Interviewer: How does a nanobody grip a surface where acids and bases are mixed with hydrophobic side chains? That is the problem posed by this site on an exonuclease domain-containing protein from Bacteroidota.

The target is: MFSIFKRKKYPEFWKKHIEKVKNAPKQMNFEDIRFVVLDTETTGFDYDKDRILCIGAVAVKNSKIQVADSFEVYVKQDVFNKDTVKIHGIRRDGTEVKVSEEEALLQFLDYLDDSIIVAHHTKFDMTMIMKALRRIGGGTVRSKQLDTNFIHKKIAAVDSYQKMYSLDELCEIYNVKKHDRHTALGDALITAYLFLKLTYKYKKNNVLDLDDLIKTNYKL

The starting nanobody is: EVQLVESGGGVVQPGGSLRLSCAASGFTFSFYNMHWVRQAPGKGPEWVSSILWYSSKGLYADSVKGRFTISRDNSKNTLYLQMNSLRPEDTALYYCARTQRTTHLGGQPKYPFDYSSQGTLVTVSS

Backbone model:
């Protein structure tokens, strides 16, 4: 009865993130756009019961992978059975540091800034991130997003019924070498190479700009 | 244009206190991570402290923990460093710096400074 006057109260980190994205320049030369190419490792594929284990990302700008502009965080998940316990991510041995889910997401929002998101099967990764953000008082990420499969479909001029390819399958099609695939950062890097190949091919028959790439998320 | 202008340096005896200020203009201050860096004579830059845009807690180098306090006032676009219990080894040029975002290289956070102030001299001597 009275819910229409109740505003959701967001913490300051979320208000600032939303304001950053809202204030992003609306018009940019394509080469000046920072793309954050990401991948997540999760406990499974269920949005409600599964959790993020790792977020890996690398930036693409000026048609180049920015290797010094990378992100990798491992998430401590509190699945614990006290007498038979094996707890995910509790050991620290000096080679890998795991952080709370809250800390990982705050660091991710810092790294993302006002940039454009790229992934392979982007809906999955961003739904997992959105669910995690909601657990710490945030909401839906409003950053613009691209999916390598939809860009491929536009390049190949295939109808909307073309199957969605795995990352490995697209890498074969576009001659992207598959190096070590043991980490979210490694997969993010492979996806970044694929994204470069896709944008290069896209430019041959299309105007390469962000608005046109965003339209690949929609069926014709 | 981006500007960072620091003040509050000077000469102080061991055990004394100083408060440094860094006034920011030309950008949305509250969106950025802010840092203090110092450079002692004949030495390379040393990270002192940071305050990230999403947190009110400061991060500190071991050499200054418990003696220095970083803070920011987003309504005044100003960064502060309260320095207490000063020691001769704190003598340095102190400057503030900004990072747009934190990166991770080799699994460690990095602060790529994109703007730094000129610096203010702090001398701690008898």
């Amino acid at each position: 009865m009275f819910s229409i006057f109740k505003r959701k109260k967001y913490p300051e980190f979320w208000k600032k993130h939303i304001e950053k994205v809202k204030n992003a320049p609306k018009q940019m030369n394509f080469e000046d756009i920072r793309f954050v190419v990401l991948d997540t490792e999760t406990t499974g594929f269920d949005y409600d019961k599964d959790r993020i284990l790792c977020i890996g990302a690398v930036a693409v700008k000026n048609s180049k992978i920015q290797v010094a502009d990378s992100f990798e965080v491992y998430v401590k998940q509190d699945v614990f059975n006290k007498d038979t316990v094996k707890i995910h991510g509790i050991r620290r041995d000096g080679t890998e540091v795991k952080v709370s889910e809250e800390e990982a997401l705050l660091q991710f929002l810092d790294y993302l800034d006002d940039s454009i998101i790229v992934a392979h099967h982007t809906k999955f990764d961003m739904t997992m991130i959105m669910k995690a953000l909601r657990r710490i008082g945030g909401g839906t990420v409003r950053s613009k997003q691209l999916d390598t499969n939809f860009i491929h479909k536009k390049i190949a001029a295939v109808d909307s019924y073309q199957k969605m390819y795995s990352l490995d399958e697209l890498c074969e099609i576009y001659n992207v070498k598959k190096h070590d695939r043991h980490t979210a950062l490694g997969d993010a890097l492979i996806t970044a190479y694929l994204f470069l190949k896709l944008t290069y091919k896209y430019k041959k028959n299309n105007v390469l700009d962000l608005d046109d790439l965003i339209k690949t998320n929609y069926k014709l | 244009e981006v500007q960072l202008v620091e003040s509050g340096g000077g000469v102080v005896q061991p055990g004394g206190s100083l408060r440094l200020s860094c006034a920011a203009s030309g950008f949305t201050f509250s969106f950025y991570n802010m840092h203090w860096v110092r450079q002692a004579p004949g030495k390379g830059p040393e990270w002192v402290s940071s305050i990230l845009w999403y947190s009110s807690k400061g991060l500190y180098a071991d050499s200054v923990k418990g003696r220095f306090t970083i803070s920011r006032d987003n309504s005044k676009n100003t960064l502060y460093l309260q320095m207490n219990s000063l020691r001769p080894e704190d003598t340095a040029l102190y400057y503030c710096a900004r990072t747009q975002r934190t990166t991770h290289l080799g699994g460690q956070p990095k602060y790529p400074f994109d703007y730094s102030s000129q610096g203010t001299l702090v001398t701690v001597s008898s």

Designer: It has to cover nonpolar atoms while leaving charged groups a partner or access to water. All structures and binding effects here are computed, not measured. Numbering is sequential along each chain rather than by an antibody scheme, and each round is compared with the template, the best design so far.

Interviewer: What comes of mutating the binder's R to K at position 101 and L to D at position 105?

Designer: Computed binding falls sharply. R101 forms a salt bridge with target D113 and lies against R34 and Y111, while binder L105 only grazes the surface. The variant has no reliable pose, and neither mutation can be singled out.

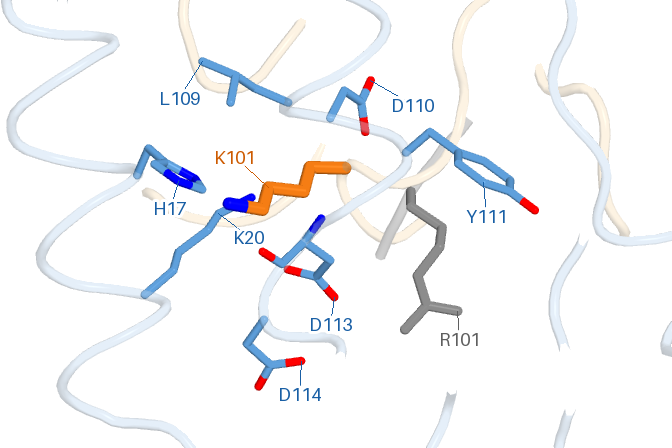
R to K at position 101, laid onto the template's pose near target D110, Y111 and D113, with the old side chain gray, the new one orange and target residues blue. In every panel, a dashed line is a polar contact in that particular model; the description keeps to bonds found in a majority of the models.

Interviewer: And F to I at position 31 with Y to H at position 54?

Designer: The pair is computed to be very unfavorable. F31 rests on target E19 and K20, and binder Y54 on target L106 and D110. Both patches may suffer, but the variant cannot be placed with confidence.

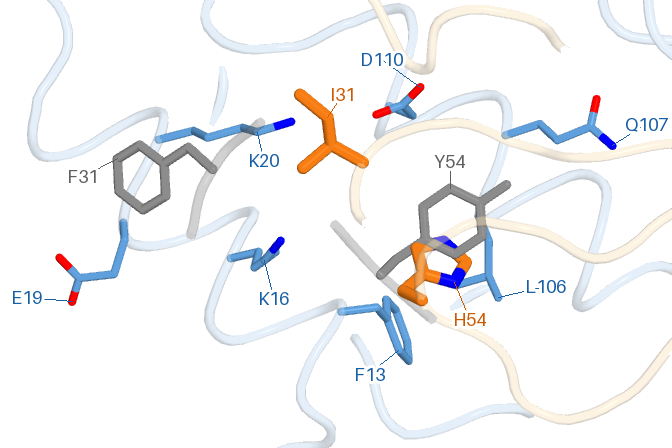
F to I at position 31 and Y to H at position 54, near target E19, K20, L106 and D110.

Interviewer: What about Y to F at position 54 alone?

Designer: Computed binding goes down. The ring keeps target L106 and D110 and reaches F13, K16 and L109, but the pose shifts and binder F31 loses its hold on target E19 and K20. The hydroxyl may help set the binder's orientation.

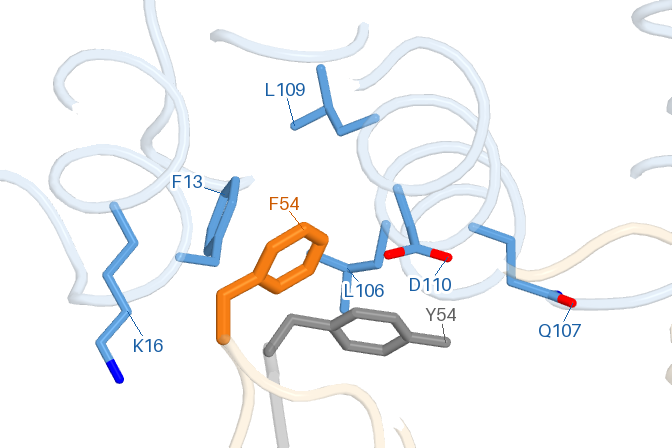
Y to F at position 54, near target F13, K16, L106 and D110.

Interviewer: Q to R at position 100, with G to N at position 106?

Designer: Computed binding goes up, and this becomes the template. Where Q100 hydrogen-bonds to target D113, arginine forms salt bridges with D113 and D114, despite the target's nearby K20. Binder F31 also gains target N23. N106 makes no lasting contact, so arginine is the likelier cause, though it is not isolated.

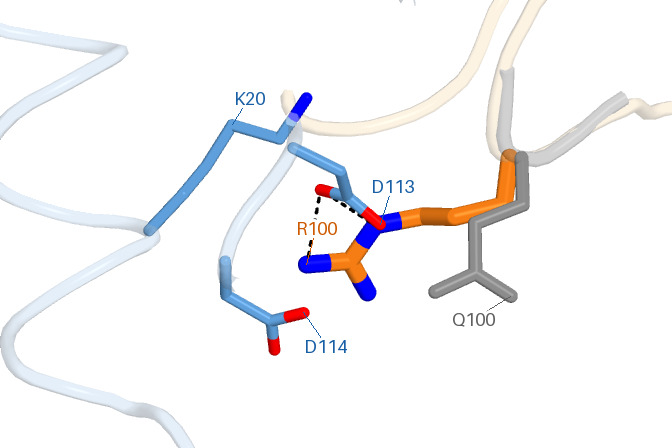
Q to R at position 100, near target K20, D113 and D114.

Interviewer: How does R to D at position 101 fare?

Designer: Computed binding drops steeply, leaving no dependable pose. Arginine pairs with target D113, and an aspartate would probably repel that acid, even with the target's positive R34 close by.

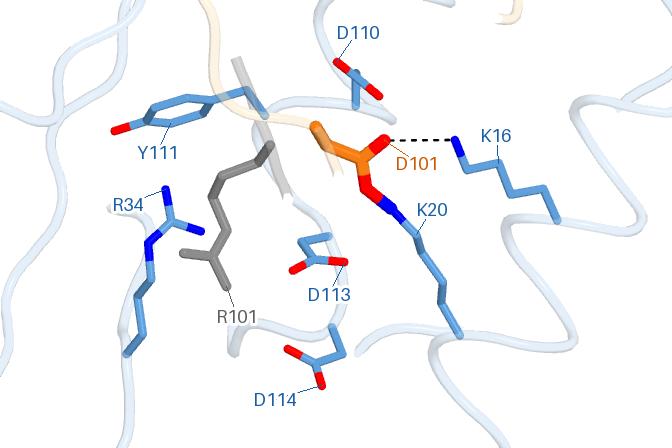
R to D at position 101, near target R34, D110 and D113.

Interviewer: F to H at position 31, plus H to L at position 104?

Designer: That is computed to be unfavorable. H31 hydrogen-bonds to target E19 but gives up K16 and N23. L104 loses the hydrogen bonds to target S70 and the packing against F71. Binder T102 and T103 lose contacts too, suggesting a loosened loop.

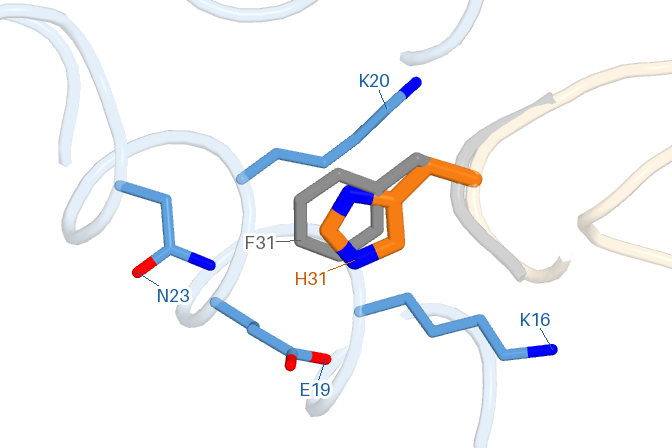
F to H at position 31, near target K16, E19, K20 and N23.

Interviewer: What does T to Y at position 103 do?

Designer: It lowers computed binding. Threonine sits against target D69 and Y111, whereas tyrosine touches A68 and D69 and leaves Y111. The ring may be too large for the original niche.

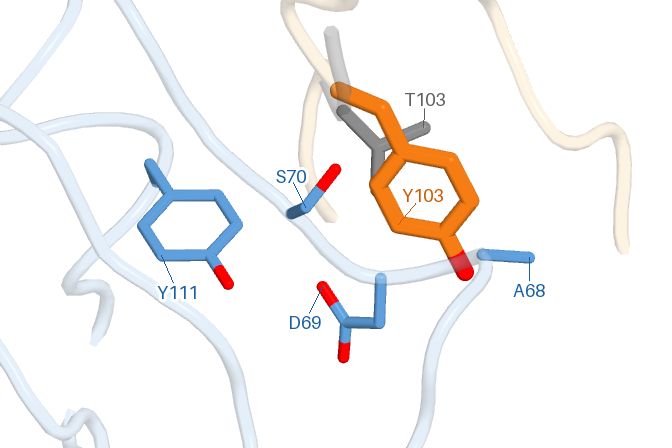
T to Y at position 103, near target A68, D69 and Y111.

Interviewer: And F to H at position 31 by itself?

Designer: Computed binding goes far down, with no trustworthy pose. Polar histidine may be a poor cover for the carbon stems of target K16, E19 and K20, where phenylalanine lies. The contacts do not explain why it fares less badly alongside leucine at 104.

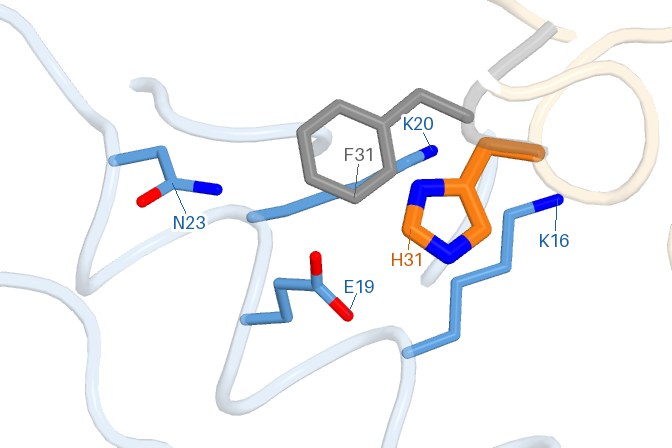
F to H at position 31, with target K16, E19, K20 and N23.

Interviewer: Y to L at position 54, with R to M at position 101?

Designer: This round is computed to be strongly unfavorable. In the template, Y54 hydrogen-bonds to target E103 and R101 pairs with target D113. Neither new side chain can do the same, though without a credible pose that explanation is an inference.

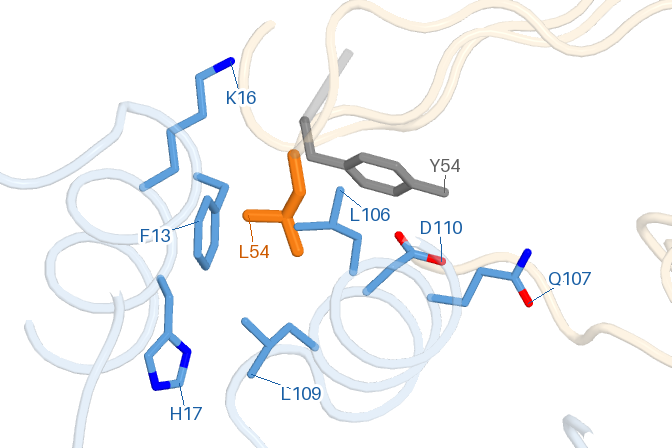
Y to L at position 54, near target L106, Q107 and D110.

Interviewer: F to D at position 31 and N to R at position 33?

Designer: Computed binding plunges, and the placement is uncertain. Aspartate puts charge where a hydrophobic ring packs, and arginine may be too long to replace binder N33's hydrogen bond to target D110. Either could be responsible.

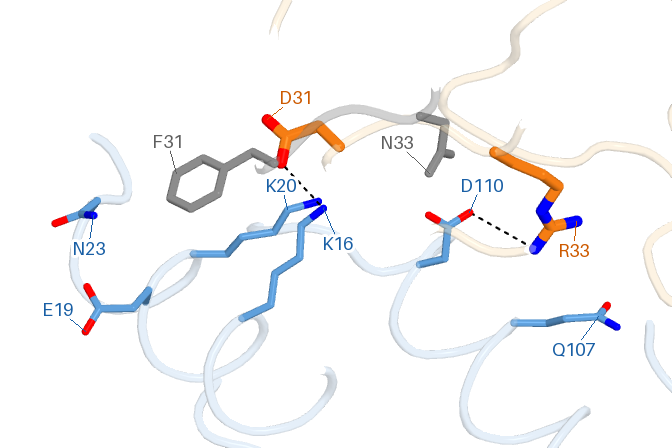
F to D at position 31 and N to R at position 33, near target E19, K20 and D110.

Interviewer: What about F to L at position 31?

Designer: Computed binding rises, and L31 joins the template. Leucine keeps the packing against target K16, E19 and K20 while letting N23 go. A smaller hydrophobe may fit those stems more comfortably, although no new contact accounts for the gain.

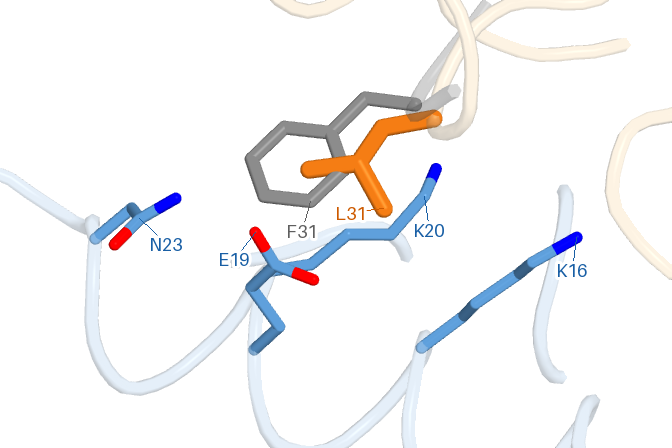
F to L at position 31, near target K16, E19, K20 and N23.

Interviewer: Then L to N at position 31, with H to V at position 104?

Designer: Together they are computed to be highly unfavorable. N31 hydrogen-bonds to target K16 but packs only against K20, and binder W53 loses its backbone bond to K16. V104 adds a backbone bond to target E72 but leaves Q107, while binder T103 comes off target Y111. The new hydrogen bonds apparently do not repay the losses.

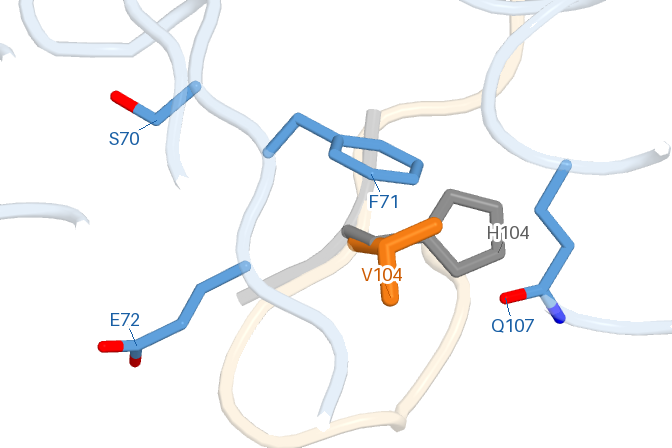
H to V at position 104, near target S70, F71, E72 and Q107.

Interviewer: G to N at position 107?

Designer: Computed binding declines. Glycine has no stable contact and asparagine gains one with target Y74, so contacts do not explain it. Perhaps the loop needs glycine's backbone freedom.

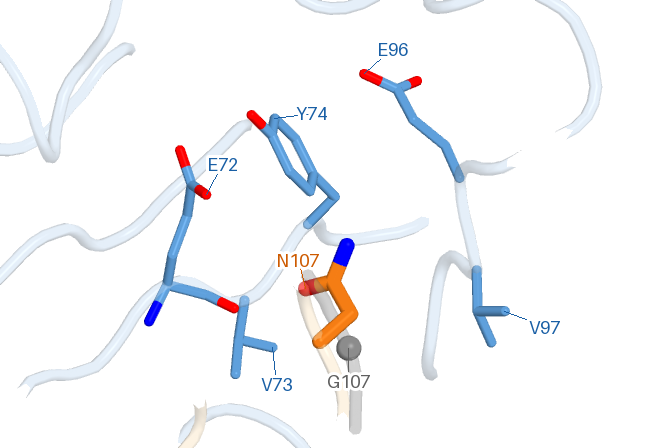
G to N at position 107, near target E72 and Y74.

Interviewer: How about R to K at position 101 and T to Q at position 102?

Designer: There is a large fall in computed binding. K101 pairs with target D69 instead of D113, and Q102 keeps the backbone bond to target D110 but loses threonine's side-chain bond. The pose shifts, and despite new contacts elsewhere, binder T103 loses its packing and H104 its backbone pairing with target S70.

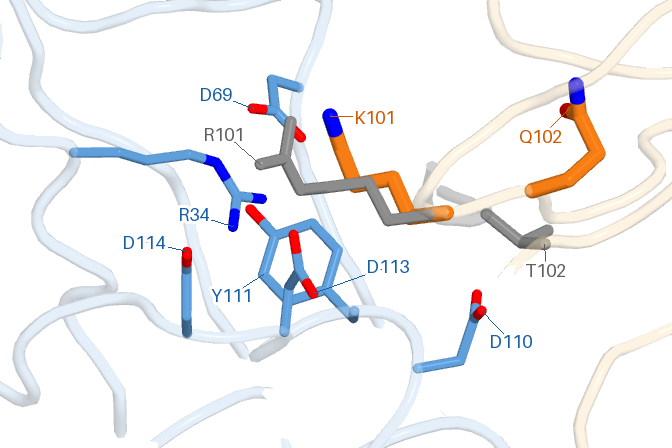
R to K at position 101 and T to Q at position 102, near target D69, D110 and D113.

Interviewer: And T to R at position 102 alone?

Designer: It is computed to be very unfavorable as well. Arginine lies along target Q107 and D110 without forming a salt bridge, and threonine's side-chain bond is gone. Again the pose shifts and binder T103 and H104 lose contacts, suggesting that the small hydroxyl side chain keeps this loop aligned.

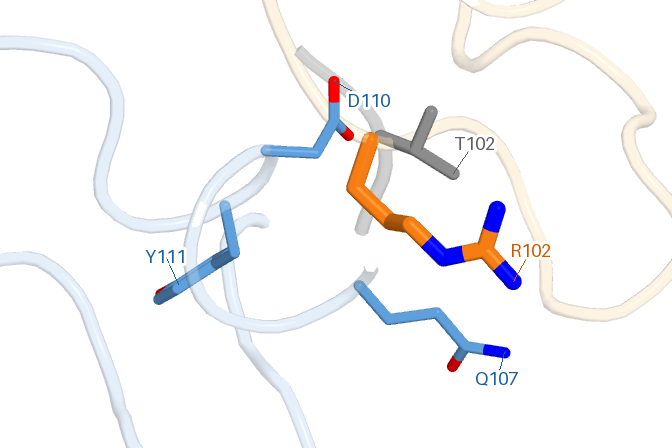
T to R at position 102, near target Q107, D110 and Y111.

Interviewer: T to V at position 103, with H to Y at position 104?

Designer: The pair is computed to be favorable, and both are kept. Valine, shaped like threonine, stays against target D69 and Y111. Y104 retains backbone pairing with target S70 and packing against F71, leaves Q107, and adds a hydrogen bond to S70. Both may suit the aromatic neighbors, but their contributions cannot be separated.

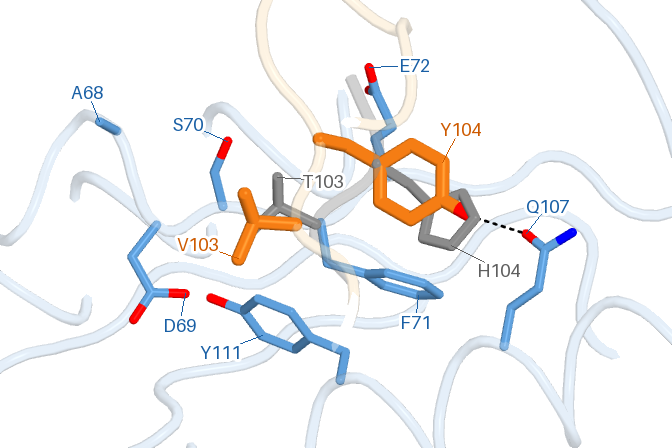
T to V at position 103 and H to Y at position 104, near target D69, S70, F71 and Y111.

Interviewer: Which design is best overall?

Designer: This one, carrying L31, R100, V103, Y104 and N106. Its computed binding is far above the start's.

Its sequence is: EVQLVESGGGVVQPGGSLRLSCAASGFTFSLYNMHWVRQAPGKGPEWVSSILWYSSKGLYADSVKGRFTISRDNSKNTLYLQMNSLRPEDTALYYCARTRRTVYLNGQPKYPFDYSSQGTLVTVSS

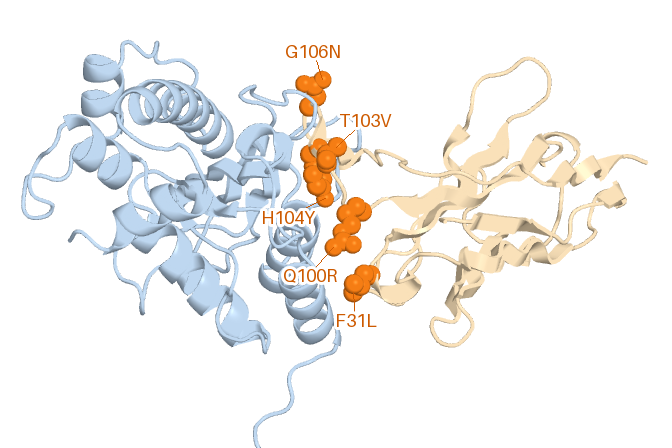
The final complex, target pale blue and binder pale orange, with side chains that differ from the start as orange spheres.

Interviewer: So what does this target want from a binder?

Designer: Against the target's helices, the predictions favor a hydrophobe at binder position 31, preferably leucine, and tyrosine at 54, whose hydroxyl can reach target E103. Binder W53 packs broadly there and N33 hydrogen-bonds to target D110, though neither is varied alone.

In the binder's long loop, they favor arginines at 100 and 101 facing target D113, threonine at 102 for target D110, a compact branched residue at 103, and an aromatic at 104 that lies on target F71 while its backbone pairs with S70. Glycine is preferred to asparagine at 107. Several of these preferences rest on paired mutations. The predictions argue against polar residues at 31, an acid at 101, and long or bulky side chains at 102 and 103.